How do you grip a surface that mixes grease with charge? That was the problem posed by our site on a WYL domain-containing protein from Staphylococcus aureus. Its helices offered leucine, isoleucine and phenylalanine side chains, but among them lay lysines, acidic groups and a loop with polar backbone atoms to satisfy.

Here is the target: MHLQELESKFIKKMYIDPLLSTNRIFEKLKMTIKLRVHESIVERLLDFCDYDSFRQENNRYYVVDFPFIDNSYYFGLILSFGDKCEVIEPTEIRNKMKQTIKKMADNYK

And the nanobody we started from: QVQLQESGGGLVQAGGSLRLSCAASGNIFGIGIMGWYRQAPGKEREFVAAINTVGNAEYADSVKGRFTISRDNAKNTVYLQMNSLKPEDTAVYYCASNFPRYWGQGTQVTVSS

Computed backbone of the complex, before any changes:
């Protein structure tokens, strides 16, 4: 699969075709979620938000207000941090994460 | 892979109401933002409404105040309540999930004068 080529074609299609309004819809439906993160992943999260979004909770953990779009890309990103990242709020996103993790765990029992 | 099943379309008199439903099933990652587009004959498909998991909604200007989108996360179902319908609302209405990655097959809404 040629990911870069597919991304380029998708982006161009979104600019030229009725799906272009979809990017504007995403911007209006963008939300902030509260994450509890281990210090070891802070640098990885700085690709997505400013250091000012982090508030130290204790020696090892931070609470961060993280920009989020409710789609498969952002859910996959959060899952990629493993046990170093916990969704705290909102409850709807936390519950979706819990349901996903339960199904993943069932694959290994 | 997400499966979308639309229902609730039909024929209605101008000024009437209709409620569309779209049930999503399959991979939970693919059920993010849900919404509706519509396409009238000879016209481009246009945005109608979308809603995220926490209930924040966005509407096209042409339907604001008349249409209401809502969702039931327990059923992975989105609803479009359409009130004060006009002949101009006549179209095939398409449900989308993981907006706009997955699409339903559409349901016809016809508003007669």
């Amino acid at each position: 699969m040629h990911l870069q080529e597919l991304e380029s074609k998708f982006i161009k299609k979104m600019y030229i075709d009725p799906l272009l309004s979809t990017n504007r819809i995403f911007e209006k439906l963008k939300m902030t979620i509260k994450l509890r993160v281990h210090e070891s992943i802070v640098e990885r999260l700085l690709d997505f938000c400013d250091y000012d979004s982090f508030r130290q909770e204790n020696n090892r953990y931070y609470v961060v207000d993280f920009p989020f779009i409710d789609n498969s890309y952002y859910f996959g990103l959060i899952l990629s941090f493993g046990d170093k990242c916990e969704v705290i709020e909102p409850t709807e996103i936390r519950n979706k994460m819990k349901q996903t993790i339960k199904k993943m765990a069932d694959n290994y029992k | 892979q997400v499966q979308l099943q639309e229902s609730g379309g039909g024929l209605v008199q101008a000024g009437g109401s209709l409620r569309l439903s779209c049930a999503a099933s399959g991979n939970i990652f693919g059920i993010g933002i849900m919404g509706w587009y519509r396409q009238a004959p000879g016209k481009e498909r246009e945005f109608v409404a979308a809603i995220n998991t926490v209930g924040n909604a966005e509407y096209a200007d042409s339907v604001k105040g008349r249409f209401t989108i809502s969702r039931d996360n327990a059923k992975n179902t989105v609803y479009l309540q359409m009130n004060s319908l006009k002949p101009e609302d006549t179209a095939v209405y398409y449900c989308a999930s993981n907006f706009p990655r997955y699409w339903g097959q559409g349901t016809q809404v016809t508003v007669s004068s």

Every structure and every verdict on binding here was computed, not measured. Numbering runs sequentially along each chain, without an antibody scheme, and all changes were made in the binder.

## Variant 1: positions 57 and 100

We began with Ala57→Trp + Pro100→Ala. In CDR2, Ala57 only grazed the target's Leu29, while Pro100 in CDR3 rested against its Thr22. For this variant, we'd expect binding to be weaker than that of the running best, still the starting design.

The tryptophan found little to hold, and Ala100 met the target's Asp17. The binder shifted, and its Ile33 and Phe99 left the target's Phe26, a hydrophobic loss that may have outweighed a new salt bridge elsewhere.

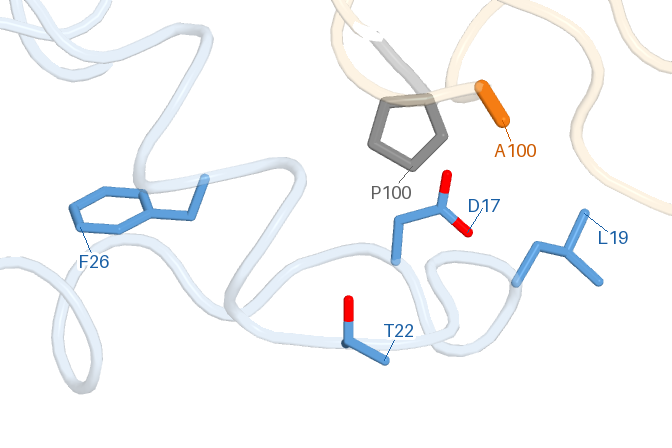
Pro100→Ala near target Asp17 and Thr22, with the old side chain gray, the new one orange and target residues blue. Dashes in these pictures mark polar contacts in a single prediction; the description keeps to bonds found in a majority of the models.

## Variant 2: positions 50 and 98

Next came Ala50→Pro + Asn98→Leu. Ala50 in CDR2 brushed the target's Ile25 and Leu29, and Asn98 in CDR3 hydrogen-bonded to the backbone and side chain of its Ser72. What was modeled in this case appeared to impair binding severely.

No reliable complex emerged. Leucine's side chain cannot make those bonds, and proline may have distorted its strand; either could have been responsible.

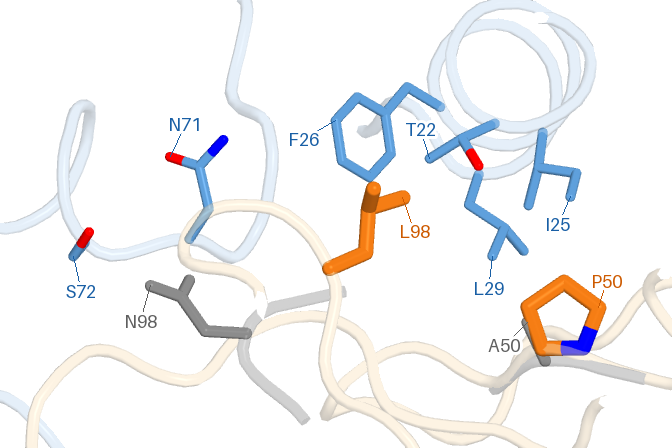
Asn98→Leu + Ala50→Pro, laid onto the earlier pose, near target Ile25, Leu29 and Ser72.

## Variant 3: positions 53 and 98

Now consider Thr53→Val + Asn98→Asp. Thr53 in CDR2 hydrogen-bonded to the target's Asp70 through both backbone and hydroxyl, and leaned on its Glu92 and Ile93. Asn98 held the target's Ser72. Introduced into this binder, the pair was a predicted improvement for binding, and became the running best.

Val53 kept the backbone bond and nestled against all those same neighbors. Asp98 preserved the bonds to Ser72 and added close contact. Both changes retained their predecessor's shape, so the gain may have reflected a finer fit.

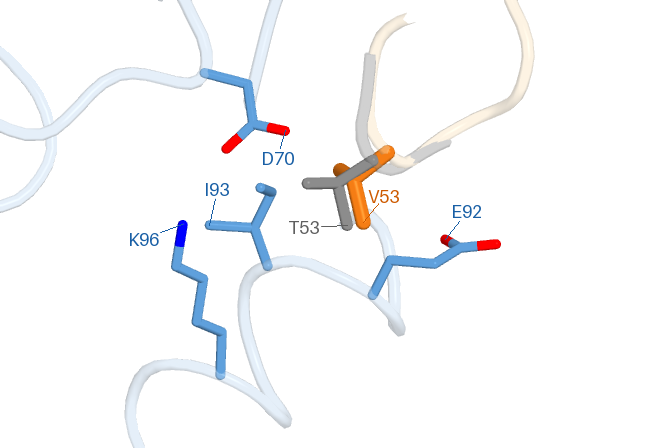
Thr53→Val beside target Asp70, Glu92 and Ile93.

## Variant 4: positions 52 and 100

In Asn52→Gln + Pro100→Leu, the CDR2 asparagine had been bonded to the backbone of the target's Leu29, while the proline by now had no lasting contact. The changes greatly compromised predicted affinity.

Gln52 kept that bond and also reached the target's Asp70, and Leu100 touched its Asp17. But the binder moved, bringing its Lys64 near the target's Lys28. The longer amide or the missing proline perhaps upset the seating.

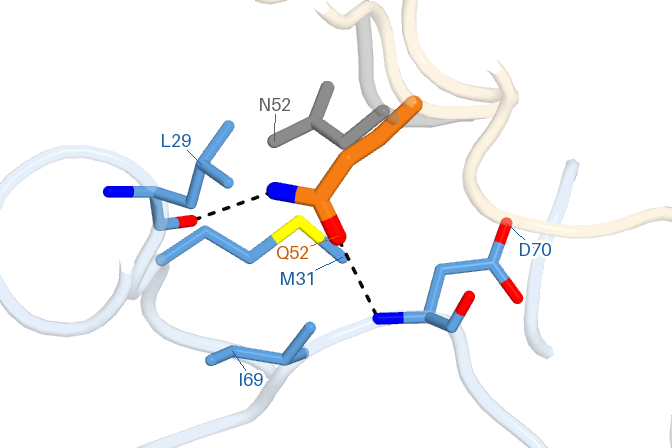
Asn52→Gln near target Leu29 and Asp70.

## Variant 5: positions 58 and 101

Then came Glu58→Tyr + Arg101→Trp. Glu58 in CDR2 lay against the target's Lys28 and Leu29, and Arg101 in CDR3 skimmed its Ser72. Were the binder to take these on, the expected result would be a loss of binding.

Tyr58 added contact with the target's Arg24 and Ile25, and Trp101 reached its Lys13 and Met14. Meanwhile the binder's Ile33 and Val53 loosened their hold on target Asp70. The bulky rings seemed to buy peripheral contacts at the center's expense.

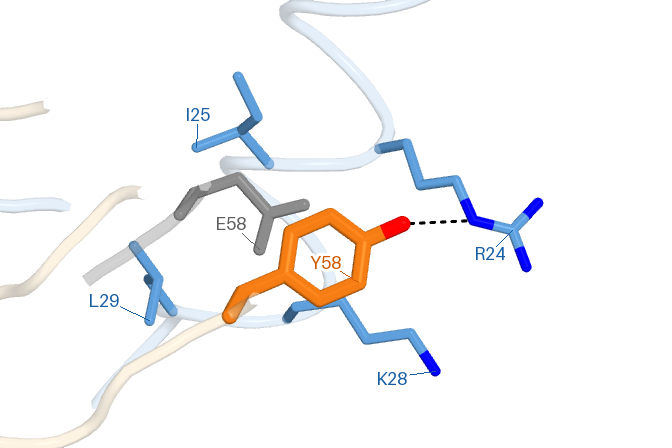
Glu58→Tyr beside target Arg24, Ile25, Lys28 and Leu29.

## Variant 6: positions 31 and 56

Take Ile31→Leu + Asn56→Arg. Ile31 in CDR1 bonded through its backbone to the target's Lys96, and Asn56 in CDR2 hardly reached the target's Leu29. In the prediction, this variant's engagement with the target likely faded.

Arg56 settled against that leucine, but Leu31 lost the bond to Lys96. Isoleucine's branching close to the backbone may have helped hold the loop in position.

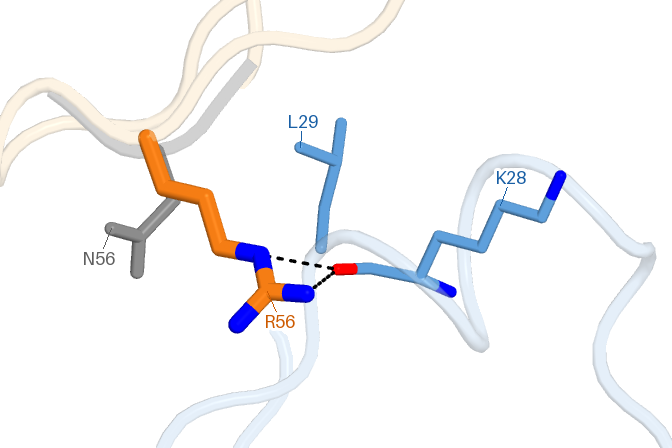
Asn56→Arg near target Lys28 and Leu29.

## Variant 7: positions 33 and 98

With Ile33→Tyr + Asp98→Ala, the starting points were the CDR1 isoleucine, fitted against the target's Phe26, Leu29 and Asp70 and paired backbone to backbone with the last, and the aspartate holding its Ser72. We'd expect binding to be far weaker than the running best's.

The prediction found no dependable placement. Tyrosine plausibly overfilled the space, while alanine removed the bonding side chain.

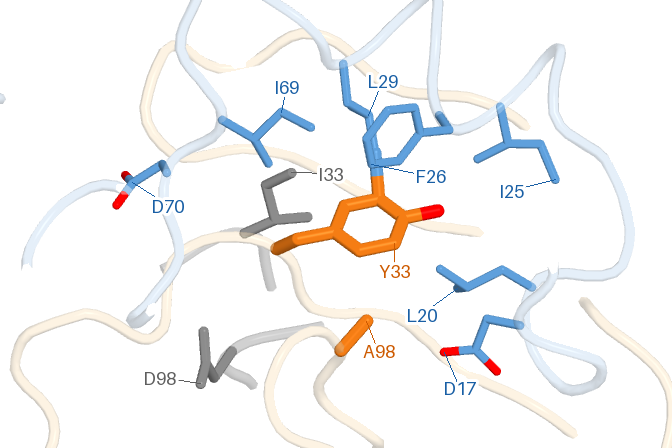
Ile33→Tyr + Asp98→Ala, with target Phe26, Leu29 and Asp70.

## Variant 8: positions 58 and 99

Glu58→Gln + Phe99→Tyr altered the glutamate alongside the target's Lys28 and Leu29, and the CDR3 ring resting on its Ile25. As modeled, the pair appeared to impair binding.

Gln58 added contact with Ile25, while Tyr99 left it for the target's Phe26 and Tyr73. The extra hydroxyl may have displaced the ring, though these contacts did not clearly explain the decline.

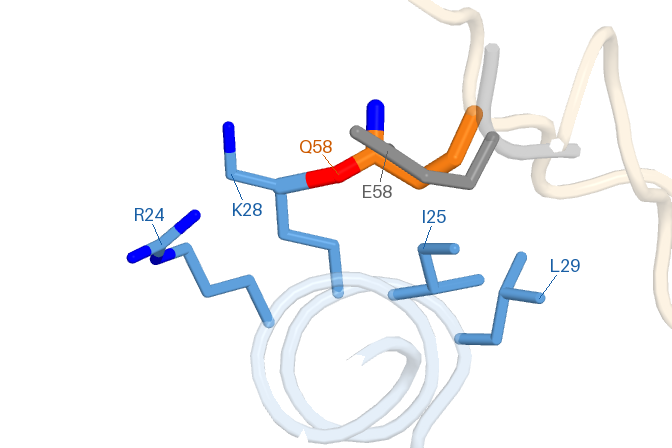
Glu58→Gln beside target Ile25, Lys28 and Leu29.

## Variant 9: positions 52 and 100

Asn52→Ser + Pro100→Ile revisited the amide bonded to the target's Leu29 backbone and the largely unengaged proline. Introduced into this binder, they were a major predicted setback.

Ser52 lost the bond and merely grazed target Asp70, while Ile100 found target Phe10. Both a longer and a shorter residue at 52 had now fared badly, suggesting asparagine's reach mattered. But proline had gone each time too, and it may have been shaping CDR3.

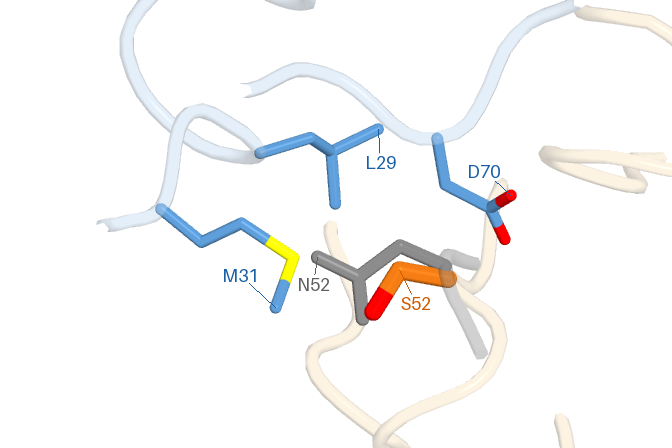
Asn52→Ser near target Leu29, Met31 and Asp70.

## Variant 10: positions 28 and 56

Now to Ile28→Asn + Asn56→Arg. Ile28 in CDR1 leaned on the target's Lys96, and Asn56 still scarcely met the target's Leu29. These changes boosted predicted affinity, giving us a new running best.

Asn28 formed hydrogen bonds with Lys96, including its backbone, and with the target's Gln99. Arg56 lay along Leu29 and bonded to the target's Lys28 backbone. An amide probably suited that polar helix face better than a hydrocarbon did. And since Arg56 had also appeared in variant 6, its partner change or context seemed to matter.

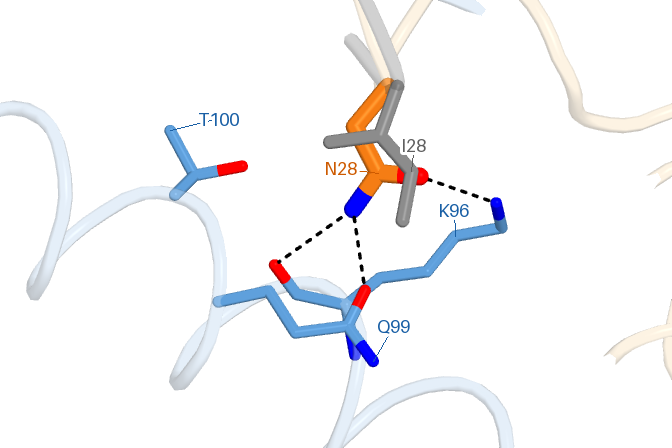
Ile28→Asn beside target Lys96, Gln99 and Thr100.

## Variant 11: positions 31 and 56

Ile31→Leu + Arg56→Asn replaced the isoleucine whose backbone held the target's Lys96, and the arginine spanning its Lys28 and Leu29. Were the binder to adopt both, we'd predict a loss of binding.

Leu31 made no lasting contact, Asn56 gave up the backbone bond, and the binder's Asn28 lost part of its hold on Lys96. Leu31 had now accompanied a decline with either residue at 56, making it a suspect.

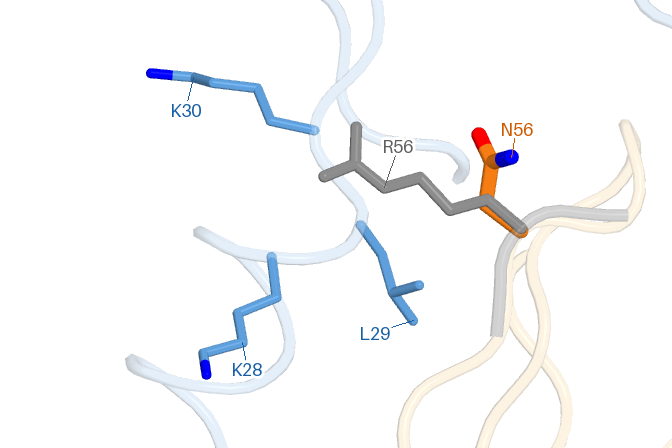
Arg56→Asn near target Lys28, Leu29 and Lys30.

## Variant 12: positions 31 and 33

Ile31→Glu + Ile33→Arg put charges into CDR1, where Ile31 bonded to the target's Lys96 and Ile33 engaged its Phe26, Leu29 and Asp70. Modeled engagement with the target likely faded drastically.

No trustworthy binding arrangement was found. Pairing with that lysine and aspartate might look attractive, but burying charges among hydrophobic neighbors was probably too costly.

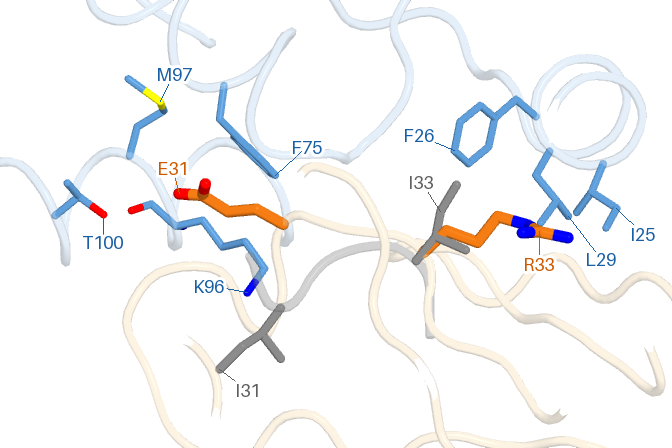
Ile33→Arg + Ile31→Glu, laid onto the earlier pose, near target Phe26, Leu29, Phe75 and Lys96.

## Variant 13: positions 29 and 58

Consider Phe29→Leu + Glu58→Met. The CDR1 phenylalanine touched the target's Ser72, Phe75, Leu79, Met97 and Thr100, with a backbone bond to Ser72. Glu58 still flanked the target's Lys28 and Leu29. Here we'd expect binding to be stronger than the running best's, and both changes were carried forward.

The binder's new Leu29 retained only Phe75 and Thr100, while Met58 lay across the target's Arg24, Ile25 and Lys28. Flexible, nonpolar methionine may have suited the hydrocarbon stems of those basic residues. The contacts left any benefit from leucine unexplained.

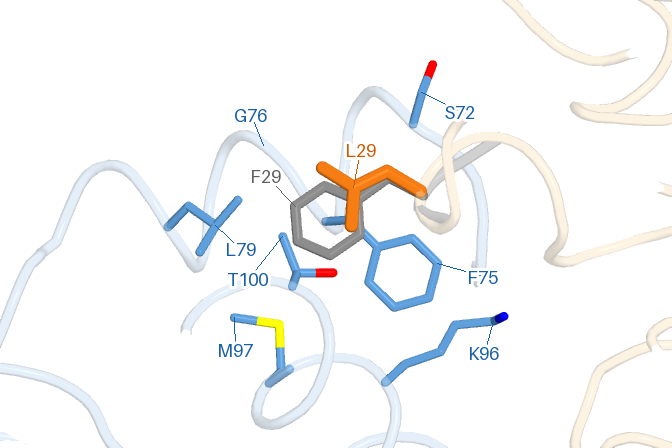
Phe29→Leu among target Phe75, Leu79, Met97 and Thr100.

## Variant 14: positions 28 and 58

Asn28→Thr + Met58→Glu exchanged the amide now bonded to the target's Lys96, Gln99 and Thr100, and the methionine covering its Arg24, Ile25 and Lys28. The modeled pair appeared to impair binding.

Thr28 stayed against Lys96 but bonded only through its backbone, and Glu58 withdrew to the target's Lys28 and Leu29. Lost hydrogen bonds and lost nonpolar cover could each have contributed.

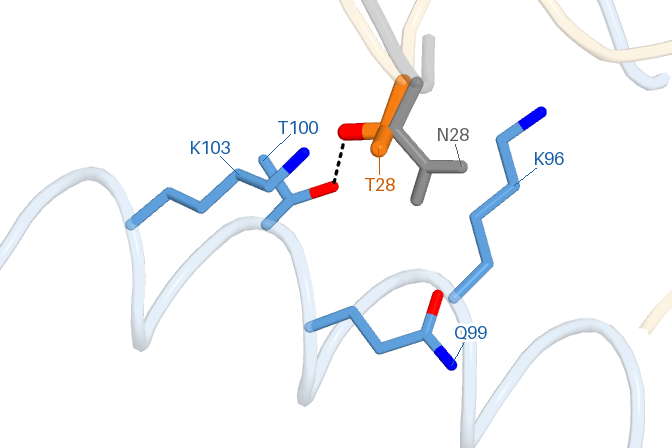
Asn28→Thr beside target Lys96, Gln99 and Thr100.

## Variant 15: positions 32 and 98

In Gly32→Arg + Asp98→His, the CDR1 glycine had sat just within reach of the target's Asp70 and Phe75, and the aspartate had held its Ser72. Introduced into this binder, the pair was a severe predicted setback.

No convincing complex formed. Glycine's light contact may have concealed a lack of room, and histidine may have been unable to reproduce aspartate's bonding geometry.

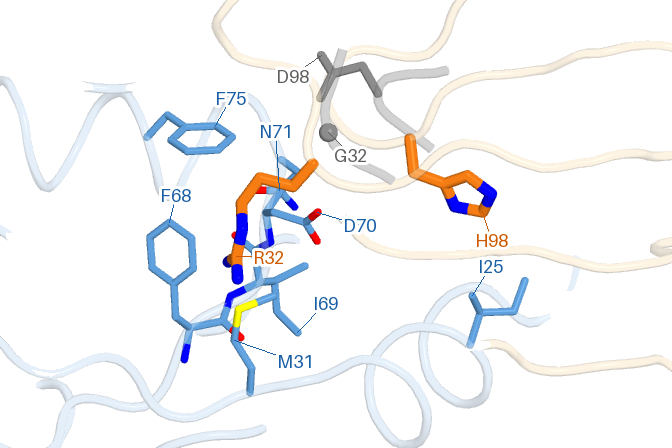
Asp98→His + Gly32→Arg, laid onto the earlier pose, near target Asp70, Asn71 and Phe75.

## Variant 16: positions 53 and 58

Val53→Thr + Met58→Glu restored starting residues where valine met the target's Asp70, Glu92 and Ile93, and methionine its Arg24, Ile25 and Lys28. The changes compromised predicted affinity.

Thr53 regained its hydroxyl bond to Asp70, but Glu58 again left Arg24 and Ile25, and the binder's Asn28 lost a bond to target Lys96. Glutamate featured in this decline and in variant 14, hinting that methionine was the better fit.

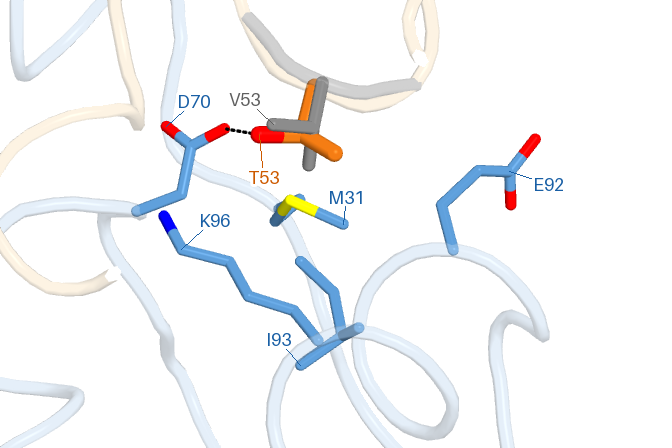
Val53→Thr beside target Asp70, Glu92 and Ile93.

## What the predictions favored

The overall best was variant 13, carrying Ile28→Asn + Phe29→Leu + Thr53→Val + Asn56→Arg + Glu58→Met + Asn98→Asp. Its interface was confidently modeled, and its predicted binding far exceeded that of the starting design.

Here is its sequence: QVQLQESGGGLVQAGGSLRLSCAASGNNLGIGIMGWYRQAPGKEREFVAAINVVGRAMYADSVKGRFTISRDNAKNTVYLQMNSLKPEDTAVYYCASDFPRYWGQGTQVTVSS

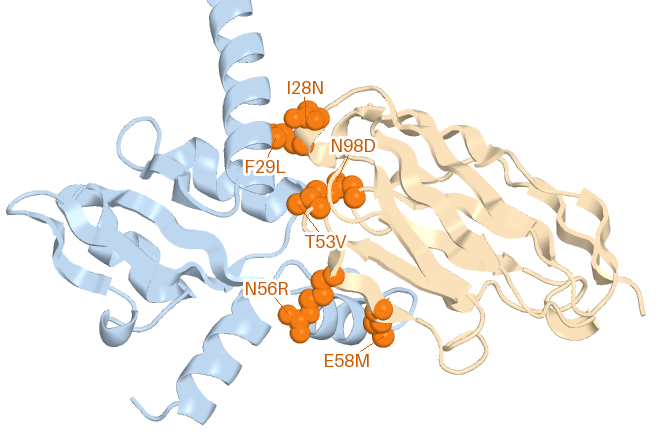
The final complex, with the target pale blue, the binder pale orange and side chains differing from the start as orange spheres.

So what did this target want? Changes always came in pairs, so individual preferences remained inferences. The predictions favored aliphatic side chains on the hydrophobic patches: Ile33 against the target's Phe26 and Leu29, the binder's Leu29 against its Phe75, Val53 against its Ile93, and Met58 across its Ile25, which the binder's Phe47 and Phe99 also covered.

Around those, they favored well-placed hydrogen bonds: Asn28 and the Ile31 backbone to the target's Lys96, Asn52 and Arg56 to its backbone at Leu29 and Lys28, the backbones of Ile33 and Val53 to its Asp70, and Asp98 to its Ser72.

They argued against bulk or charge at binder positions 31 to 33, resizing Asn52, replacing Pro100, and anything at 98 unlike asparagine or aspartate. Extra contacts at the rim were seldom worth disturbing that central fit.